Fitting a nanobody to a Leuconostoc ATP-binding cassette protein

How can a binder cover greasy side chains while also satisfying the charged ones beside them? That is the problem at this largely helical site on an ATP-binding cassette domain-containing protein from Leuconostoc, where methionine, leucine and tyrosine lie among acidic and basic residues. Nothing here has been assayed: the structures and all effects on binding are a model's predictions.

Target sequence: MPDGFISVPQFTELLSDSMQNNIVFGRDLDEQRYRELIDMLALTDIANKDGKIAIEKLSGGQKQRIALARALYQMPQVLFLDEAFSALDTQLATKILNYVAAMTDLTVVLVTHQANQLPKNFSIFELANHQLGRVG

Starting nanobody: EVKLVESGGGLVQPGGSLRLSCAASGSISSFHLMGWYRQTPGKQRDLVADINKYGKTNYGDSVKGRFTISRDNTKNTVYLQMNSLKPEDTAVYYCYGFKSVEDDYWGQGTQVTVSS

Predicted complex (target, then binder):
Amino acid sequence: MPDGFISVPQFTELLSDSMQNNIVFGRDLDEQRYRELIDMLALTDIANKDGKIAIEKLSGGQKQRIALARALYQMPQVLFLDEAFSALDTQLATKILNYVAAMTDLTVVLVTHQANQLPKNFSIFELANHQLGRVG
Amino acid sequence: EVKLVESGGGLVQPGGSLRLSCAASGSISSFHLMGWYRQTPGKQRDLVADINKYGKTNYGDSVKGRFTISRDNTKNTVYLQMNSLKPEDTAVYYCYGFKSVEDDYWGQGTQVTVSS
Repeated sequence: MPDGFISVPQFTELLSDSMQNNIVFGRDLDEQRYRELIDMLALTDIANKDGKIAIEKLSGGQKQRIALARALYQMPQVLFLDEAFSALDTQLATKILNYVAAMTDLTVVLVTHQANQLPKNFSIFELANHQLGRVG
Repeated sequence: EVKLVESGGGLVQPGGSLRLSCAASGSISSFHLMGWYRQTPGKQRDLVADINKYGKTNYGDSVKGRFTISRDNTKNTVYLQMNSLKPEDTAVYYCYGFKSVEDDYWGQGTQVTVSS
């Protein structure tokens, strides 16, 4: 795949490692970029704890926000989200989608069963019988 | 925390202009996104325009080319210049500020009415 395409699955495996290493994930550290993402996604409290994140103590929604931070850190041109918000409450998912939809030079493709809560600037398509049809 | 207060709404004839202001009680420099939404009775709030902390703007399709959002961090104020107003622009306009997924703010709203 081109460098500009990133896919975020519904369930992402996290490392038994620091928050920073989970998000930076072997790339060069950009302190401003990292801090901005953990601040925006409300991950600062987890990130401030020393040592490895306790994966077994994270909610599904916290795991999904960390996976999204990892993807956004890479500055993709296309972000593919496959049920990546399924563990977030409605208000939280809406806020994240509004922020992501406002980013320049980013195309977002979201596969979800919760289309009624999407920002209005999303084109809505339904997959039925292996065919894609626009429904809103 | 931070309080957002809208002003500049009112009654205007079709084709007219209004400028909305959203004054914040504190610094807006740390807000990742600020914007304007509008709501008609019985409907959800619709995005009108937003602007991120780096000045990049995004507009709803129905207002592109007619509305302009701007942000002045030194005055802690966000503006919406609305030109070529149409009856369908009639709504309550809300200012919105986003610091993080756990820390966002809404204003109380200001009525804009476009009618003869």

Numbering runs sequentially along each chain and follows no antibody scheme. Every swap is in the binder, and each mutant is compared with the baseline, the best design so far.

Q: What is the predicted verdict on Leu33Phe with Phe98Leu? Leu33 in CDR1 rests on target Ala102, and Phe98 in CDR3 on target Met40 and Tyr99.

A: Detrimental. The mutant has no reliable modelled pose, so its contacts are unknown. Leucine may cover the methionine and tyrosine less well than a ring does.

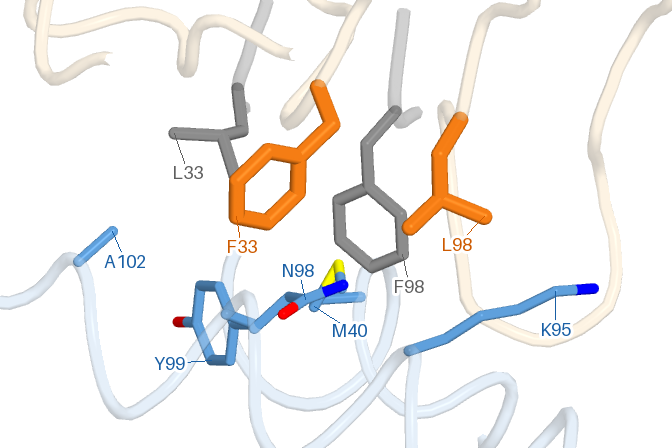
Phe98Leu and Leu33Phe near target Met40, Tyr99 and Ala102, with old side chains gray, new ones orange and target residues blue. The close-ups each come from a single predicted structure, whose polar contacts are dashed; the discussion ignores those that don't recur across predictions.

Q: Would you expect His32Phe, Leu33Trp and Asp104Glu to loosen the binder's hold? His32 in CDR1 touches target Glu36, Met40 and Tyr99 and hydrogen-bonds to target Asp39. Leu33 meets target Ala102, and Asp104 in CDR3 forms a salt bridge with target Lys95.

A: Yes, the predicted hold loosens. The mutant cannot be placed with confidence, and no single swap can be blamed.

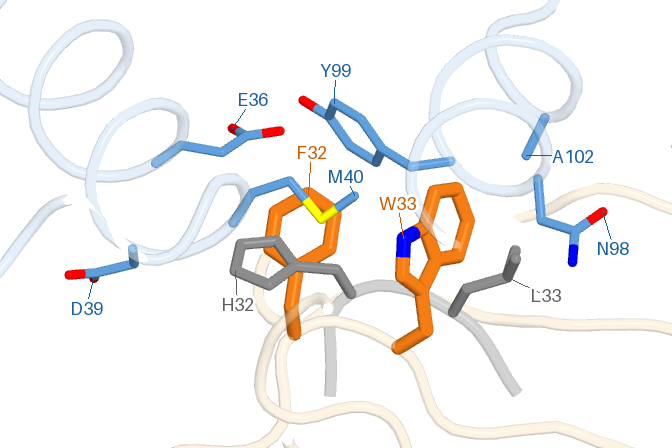
His32Phe and Leu33Trp beside target Glu36, Asp39, Met40 and Ala102.

Q: Does the Leu33Thr, Lys53Arg, Val101Gln mutant hold on more tightly? Leu33 touches target Ala102, and Lys53 in CDR2 pairs with target Glu36. Val101 in CDR3 nestles among target Met40, Leu41, Ala42, Leu92 and Ile96, its backbone hydrogen-bonding to target Met40 and Lys95.

A: Seemingly not; its predicted grip loosens. The pose is uncertain, but a polar glutamine plausibly suits that greasy hollow poorly.

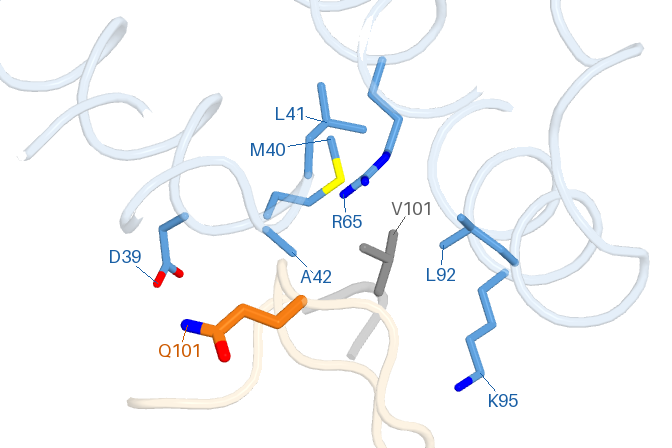
Val101Gln laid onto the earlier pose, near target Met40, Leu41 and Leu92.

Q: If Leu33Trp, Asn52Pro, Phe98Trp and Ser100Asn were the only differences from the baseline, would binding remain the same? Leu33 touches target Ala102, while Asn52 in CDR2 has no steady partner. Phe98 covers target Met40 and Tyr99, and Ser100 in CDR3 touches target Met40.

A: No, it is predicted to increase, and all four swaps enter the baseline. Trp98 adds target Lys95 to its predecessor's contacts, Asn100 adds target Ala42, and Pro52 settles on target Ala102. Trp33 only grazes target Asn98, and binder Asp46 loses its salt bridge to target Lys120. Broader nonpolar coverage may explain the gain, though the credit cannot be divided.

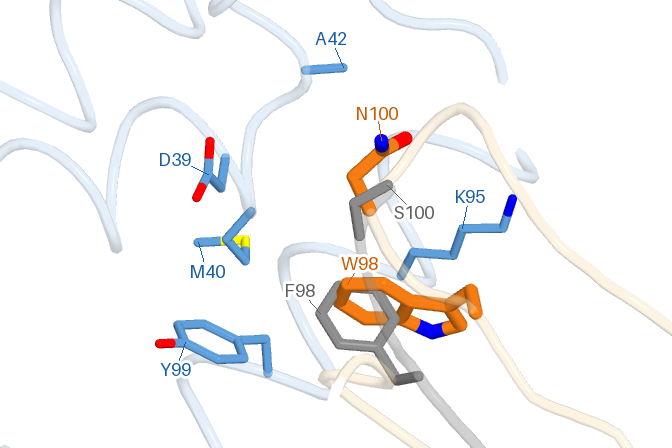
Phe98Trp and Ser100Asn with target Met40, Ala42, Lys95 and Tyr99.

Q: After His32Leu and Trp98Leu, is the binder predicted to attach better? His32 now hydrogen-bonds to target Glu36 and touches target Asp39, Met40 and Tyr99. Trp98 spans target Met40, Lys95 and Tyr99.

A: No, it attaches far less well, with no dependable pose. Both rings over target Met40 and Tyr99 are gone, suggesting that greasiness alone cannot replace their shape.

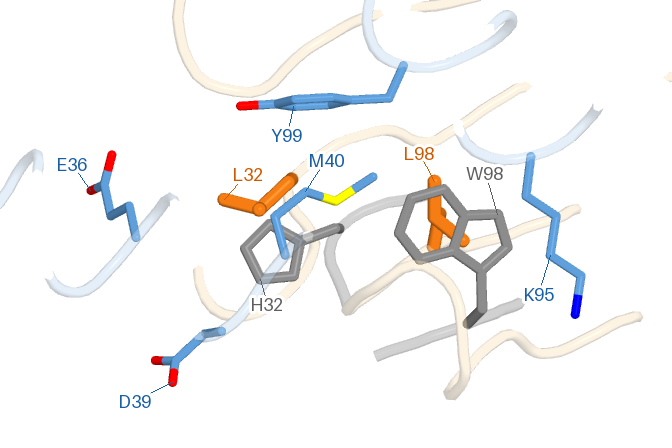
His32Leu and Trp98Leu around target Glu36, Met40 and Tyr99.

Q: What is the predicted verdict on His32Tyr, Pro52Arg, Tyr54Gly and Gly55Asn? His32 lies against target Glu36, Asp39, Met40 and Tyr99. In CDR2, Pro52 rests on target Ala102, Gly55 skims it, and Tyr54 leans on target Glu36.

A: Strongly detrimental. No trustworthy pose emerges. Arginine may crowd the spot that proline fills, and moving a glycine could reshape the loop.

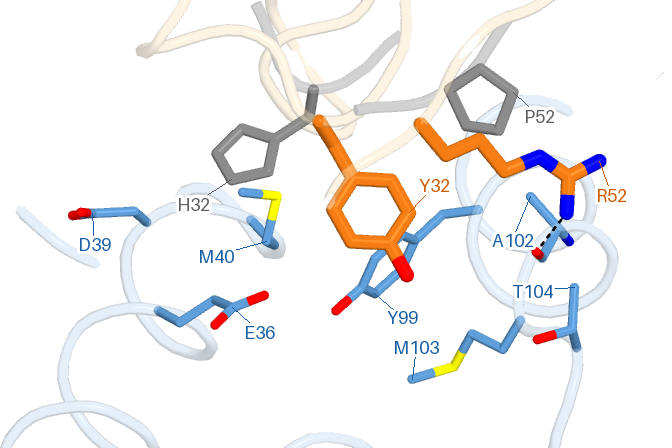
His32Tyr and Pro52Arg near target Glu36, Met40, Tyr99 and Ala102.

Q: Would you expect Asn58His and Tyr96Trp to loosen the hold? Asn58 in CDR2 just brushes target Ala102 and Asn121, as Tyr96 in CDR3 does target Lys95.

A: Yes, the predicted hold loosens greatly, and the pose becomes uncertain. Such faint original contacts do not explain so large a loss.

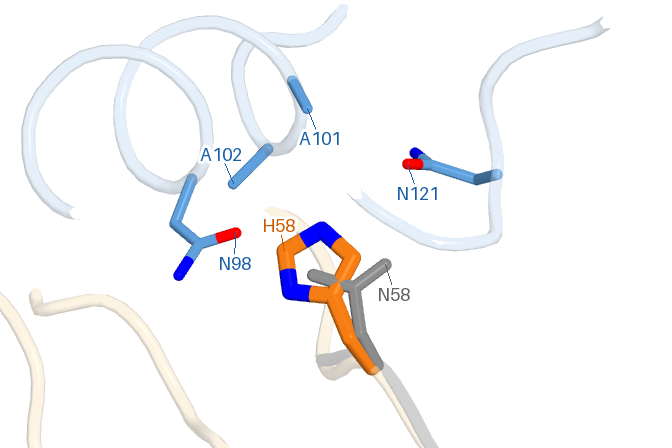
Asn58His laid onto the earlier pose, near target Ala102 and Asn121.

Q: Does the His32Phe, Val101Ile, Asp104Glu mutant hold on more tightly? His32 hydrogen-bonds to target Glu36 and touches target Asp39, Met40 and Tyr99. Val101 meets target Leu41, Leu92 and Lys95, and Asp104 pairs with that lysine.

A: Seemingly yes, by prediction, and it becomes the baseline. Ile101 keeps valine's backbone bonds and also reaches target Arg65 and Ile96, probably filling the hollow better. Phe32 lies on target Glu36 and Met40, Glu104 preserves the salt bridge, and Trp33 now rests on target Tyr99 and Ala102. His32Phe and Asp104Glu appeared earlier in a losing mutant, so their company evidently matters.

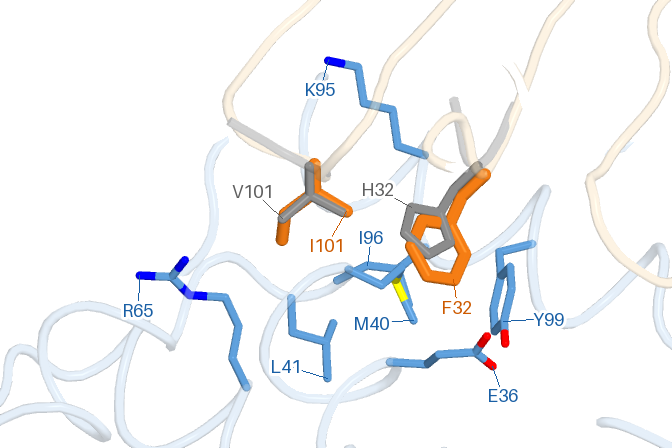
Val101Ile and His32Phe with target Glu36, Met40, Leu41, Arg65 and Ile96.

Q: If Tyr54Thr, Lys56Ser and Glu104Lys were the only differences, would binding remain the same? Tyr54 hydrogen-bonds to target Glu36, and Glu104 pairs with target Lys95. Lys56 in CDR2 touches target Thr104 and shares a backbone hydrogen bond with target Ala102.

A: No, it is predicted to decrease sharply. With no credible pose, the cause is conjecture: Lys104 would face a like charge, and the shorter CDR2 side chains may fall short of their partners.

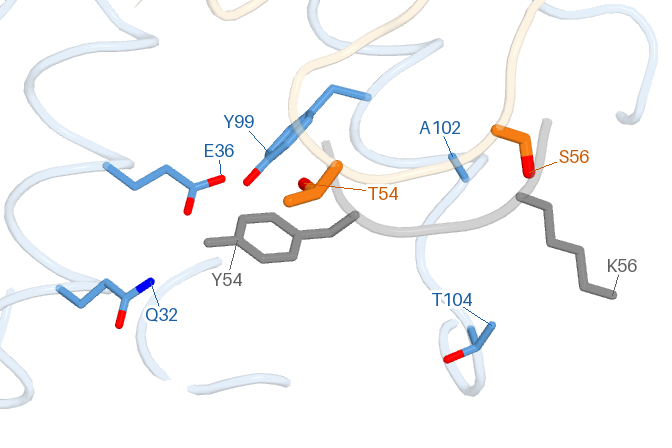
Lys56Ser and Tyr54Thr near target Glu36, Ala102 and Thr104.

Q: After Tyr54Arg and Asn100Ser, is the binder predicted to attach better? Tyr54 leans on and hydrogen-bonds to target Glu36, while Asn100 touches target Met40 and Ala42.

A: Yes, it attaches better, and both swaps are carried forward. Arg54 forms a salt bridge with target Glu36, and the restored Ser100 stays on target Ala42. Phe32 gains target Asp39 and Tyr99, although binder Asp61 loses a salt bridge to target Lys120. The new charge pair is a plausible contributor, but it is not tested alone.

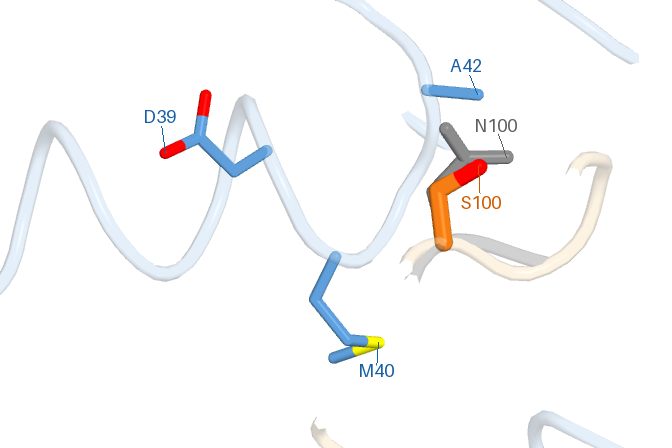
Asn100Ser beside target Asp39, Met40 and Ala42.

Q: What is the predicted verdict on Phe32Trp with Ile101Pro? Phe32 covers target Glu36, Asp39, Met40 and Tyr99. Ile101 fills the hollow by target Leu41, with backbone bonds to target Met40 and Lys95.

A: Strongly detrimental, with no convincing pose. Proline lacks the amide hydrogen that a backbone bond may require, and tryptophan could be too bulky at position 32.

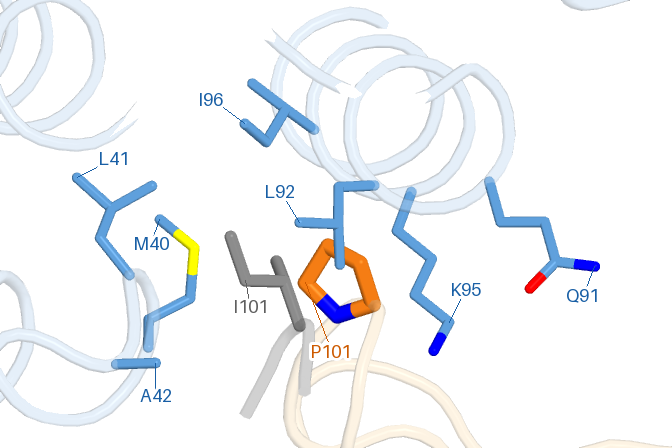
Ile101Pro laid onto the earlier pose, among target Met40, Leu41, Leu92 and Lys95.

Q: Would you expect Trp33Tyr, Asn58Asp and Tyr96Trp to loosen the hold? Trp33 lies across target Asn98, Tyr99 and Ala102. Asn58 has no steady partner, and Tyr96 grazes target Lys95.

A: Yes, the predicted hold loosens greatly. Tyr33 hydrogen-bonds to the backbone of target Asn98 but leaves target Ala102, and binder Trp98 loses target Tyr99. Asp58 only brushes target Lys120, and Trp96 finds no lasting contact. Reduced nonpolar coverage may outweigh the new bond, though Tyr96Trp, now in two large losses, is also suspect.

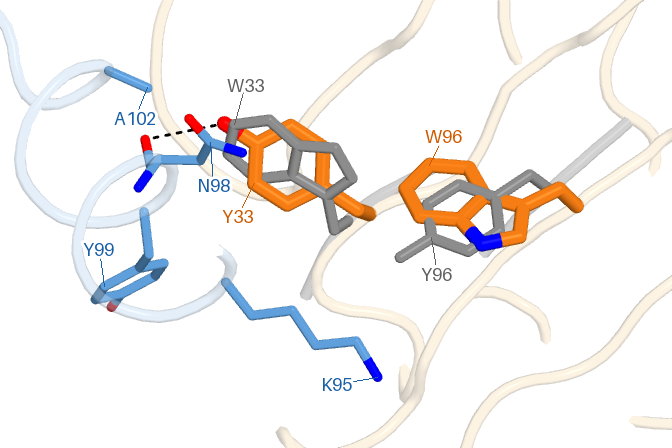
Trp33Tyr and Tyr96Trp with target Lys95, Asn98, Tyr99 and Ala102.

Q: Does the Phe32Asn, Asn58Leu, Tyr59His, Ser100Arg mutant hold on more tightly? Phe32 covers target Glu36, Asp39, Met40 and Tyr99, and Ser100 touches target Ala42. In CDR2, Asn58 has no steady partner and Tyr59 skims target Lys120.

A: Seemingly not; its predicted grip loosens. Asn32 retains only target Met40, and binder Lys53 loses its salt bridge to target Glu36. Arg100 adds a contact with target Asp39, while Leu58 and His59 offer little. The missing ring is a likely cost.

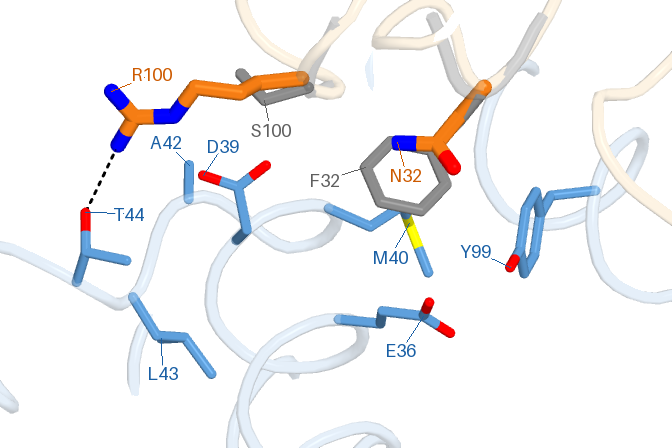
Phe32Asn and Ser100Arg near target Glu36, Asp39, Met40 and Ala42.

Q: If Phe32His, Trp98Phe and Ile101Val, all returns to starting residues, were the only differences, would binding remain the same? Phe32 and Trp98 share target Met40 and Tyr99, while Trp98 and Ile101 share target Lys95.

A: No, it is predicted to decrease. The pose shifts: His32 and Phe98 leave target Tyr99, Phe98 and Val101 leave target Lys95, and Trp33 and Pro52 come off target Ala102. The larger side chains may jointly keep the binder seated.

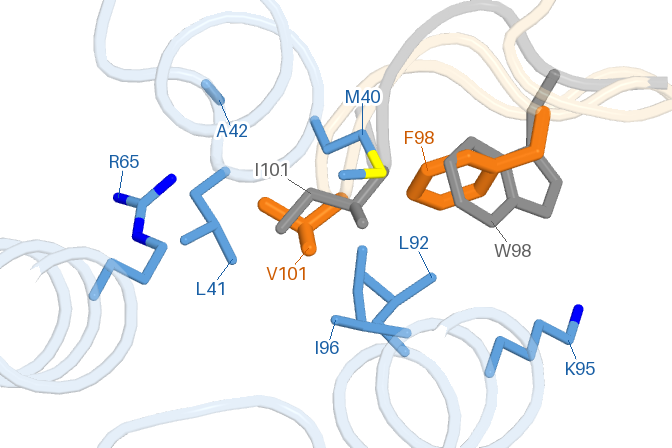
Ile101Val and Trp98Phe among target Met40, Leu41, Lys95 and Ile96.

Q: After Pro52Asn, Trp98Phe, Ser100Asn and Glu102Asp, is the binder predicted to attach better? Pro52 touches target Ala102, Trp98 spans target Met40, Lys95 and Tyr99, and Ser100 meets target Ala42. Glu102 in CDR3 touches target Ala42 and Leu92 and pairs with target Arg65.

A: No, it attaches far less well. Phe98 moves to target Leu92 and Ile96, Asn52 to target Tyr99, and Asn100 to target Met40. Asp102 keeps the salt bridge but loses target Leu92. Binder Lys53 and Lys56 lose their bonds to target Glu36 and Ala102, respectively, suggesting that CDR2 is less well anchored.

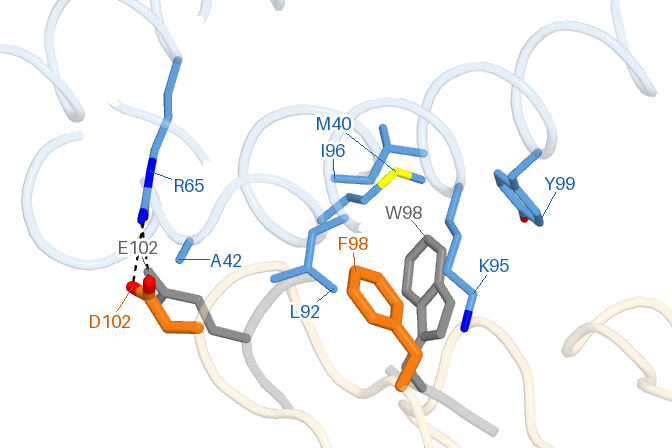
Trp98Phe and Glu102Asp with target Met40, Arg65, Leu92 and Ile96.

Q: What is the predicted verdict on Gly55Ala, Tyr59Val, Ser100Val and Ile101Tyr? Gly55 skims target Ala102 and Thr104, Tyr59 skims target Lys120, and Ser100 touches target Ala42. Ile101 sits among target Leu41, Arg65, Leu92, Lys95 and Ile96.

A: Strongly detrimental, and the binder cannot be reliably placed. Tyrosine may be too large for a hollow that accommodates valine and isoleucine.

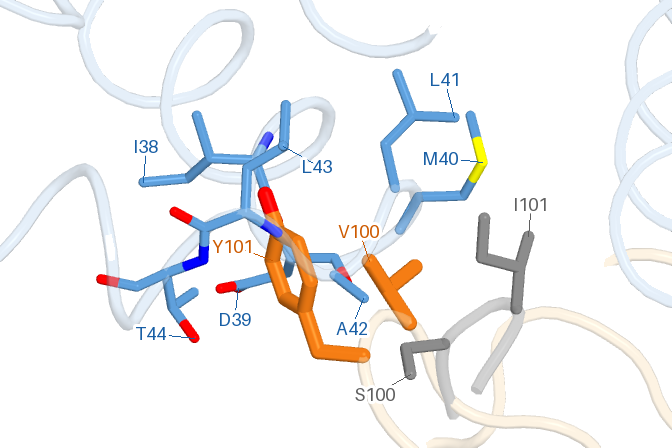
Ile101Tyr and Ser100Val laid onto the earlier pose, near target Met40, Leu41 and Ala42.

The best design overall carries His32Phe, Leu33Trp, Asn52Pro, Tyr54Arg, Phe98Trp, Val101Ile and Asp104Glu. It is predicted to bind far better than the start, with moderate confidence in the modelled interface.

Final nanobody: EVKLVESGGGLVQPGGSLRLSCAASGSISSFFWMGWYRQTPGKQRDLVADIPKRGKTNYGDSVKGRFTISRDNTKNTVYLQMNSLKPEDTAVYYCYGWKSIEDEYWGQGTQVTVSS

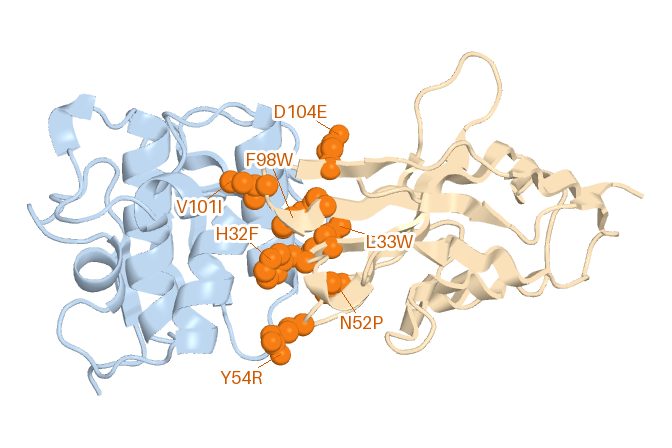
The final complex, with the target pale blue, the binder pale orange and side chains that differ from the start as orange spheres.

The predictions favor an aromatic center: binder Phe32 and Trp98 over target Met40 and Tyr99, with Trp33 and a compact Pro52 against target Ala102. Binder position 101 wants a branched aliphatic side chain, preferably isoleucine, in the hollow by target Leu41, Leu92 and Ile96, with its backbone free to bond to target Met40. Around the edge, they favor complementary charges: binder Lys53 and Arg54 for target Glu36, Glu102 for target Arg65, and Glu104 for target Lys95.

Because swaps always come in groups, the warnings are tentative. The predictions disfavor losing the rings at binder positions 32 and 98, putting glutamine, proline or tyrosine at 101, enlarging Tyr96 to tryptophan, and facing target Lys95 with a positive charge.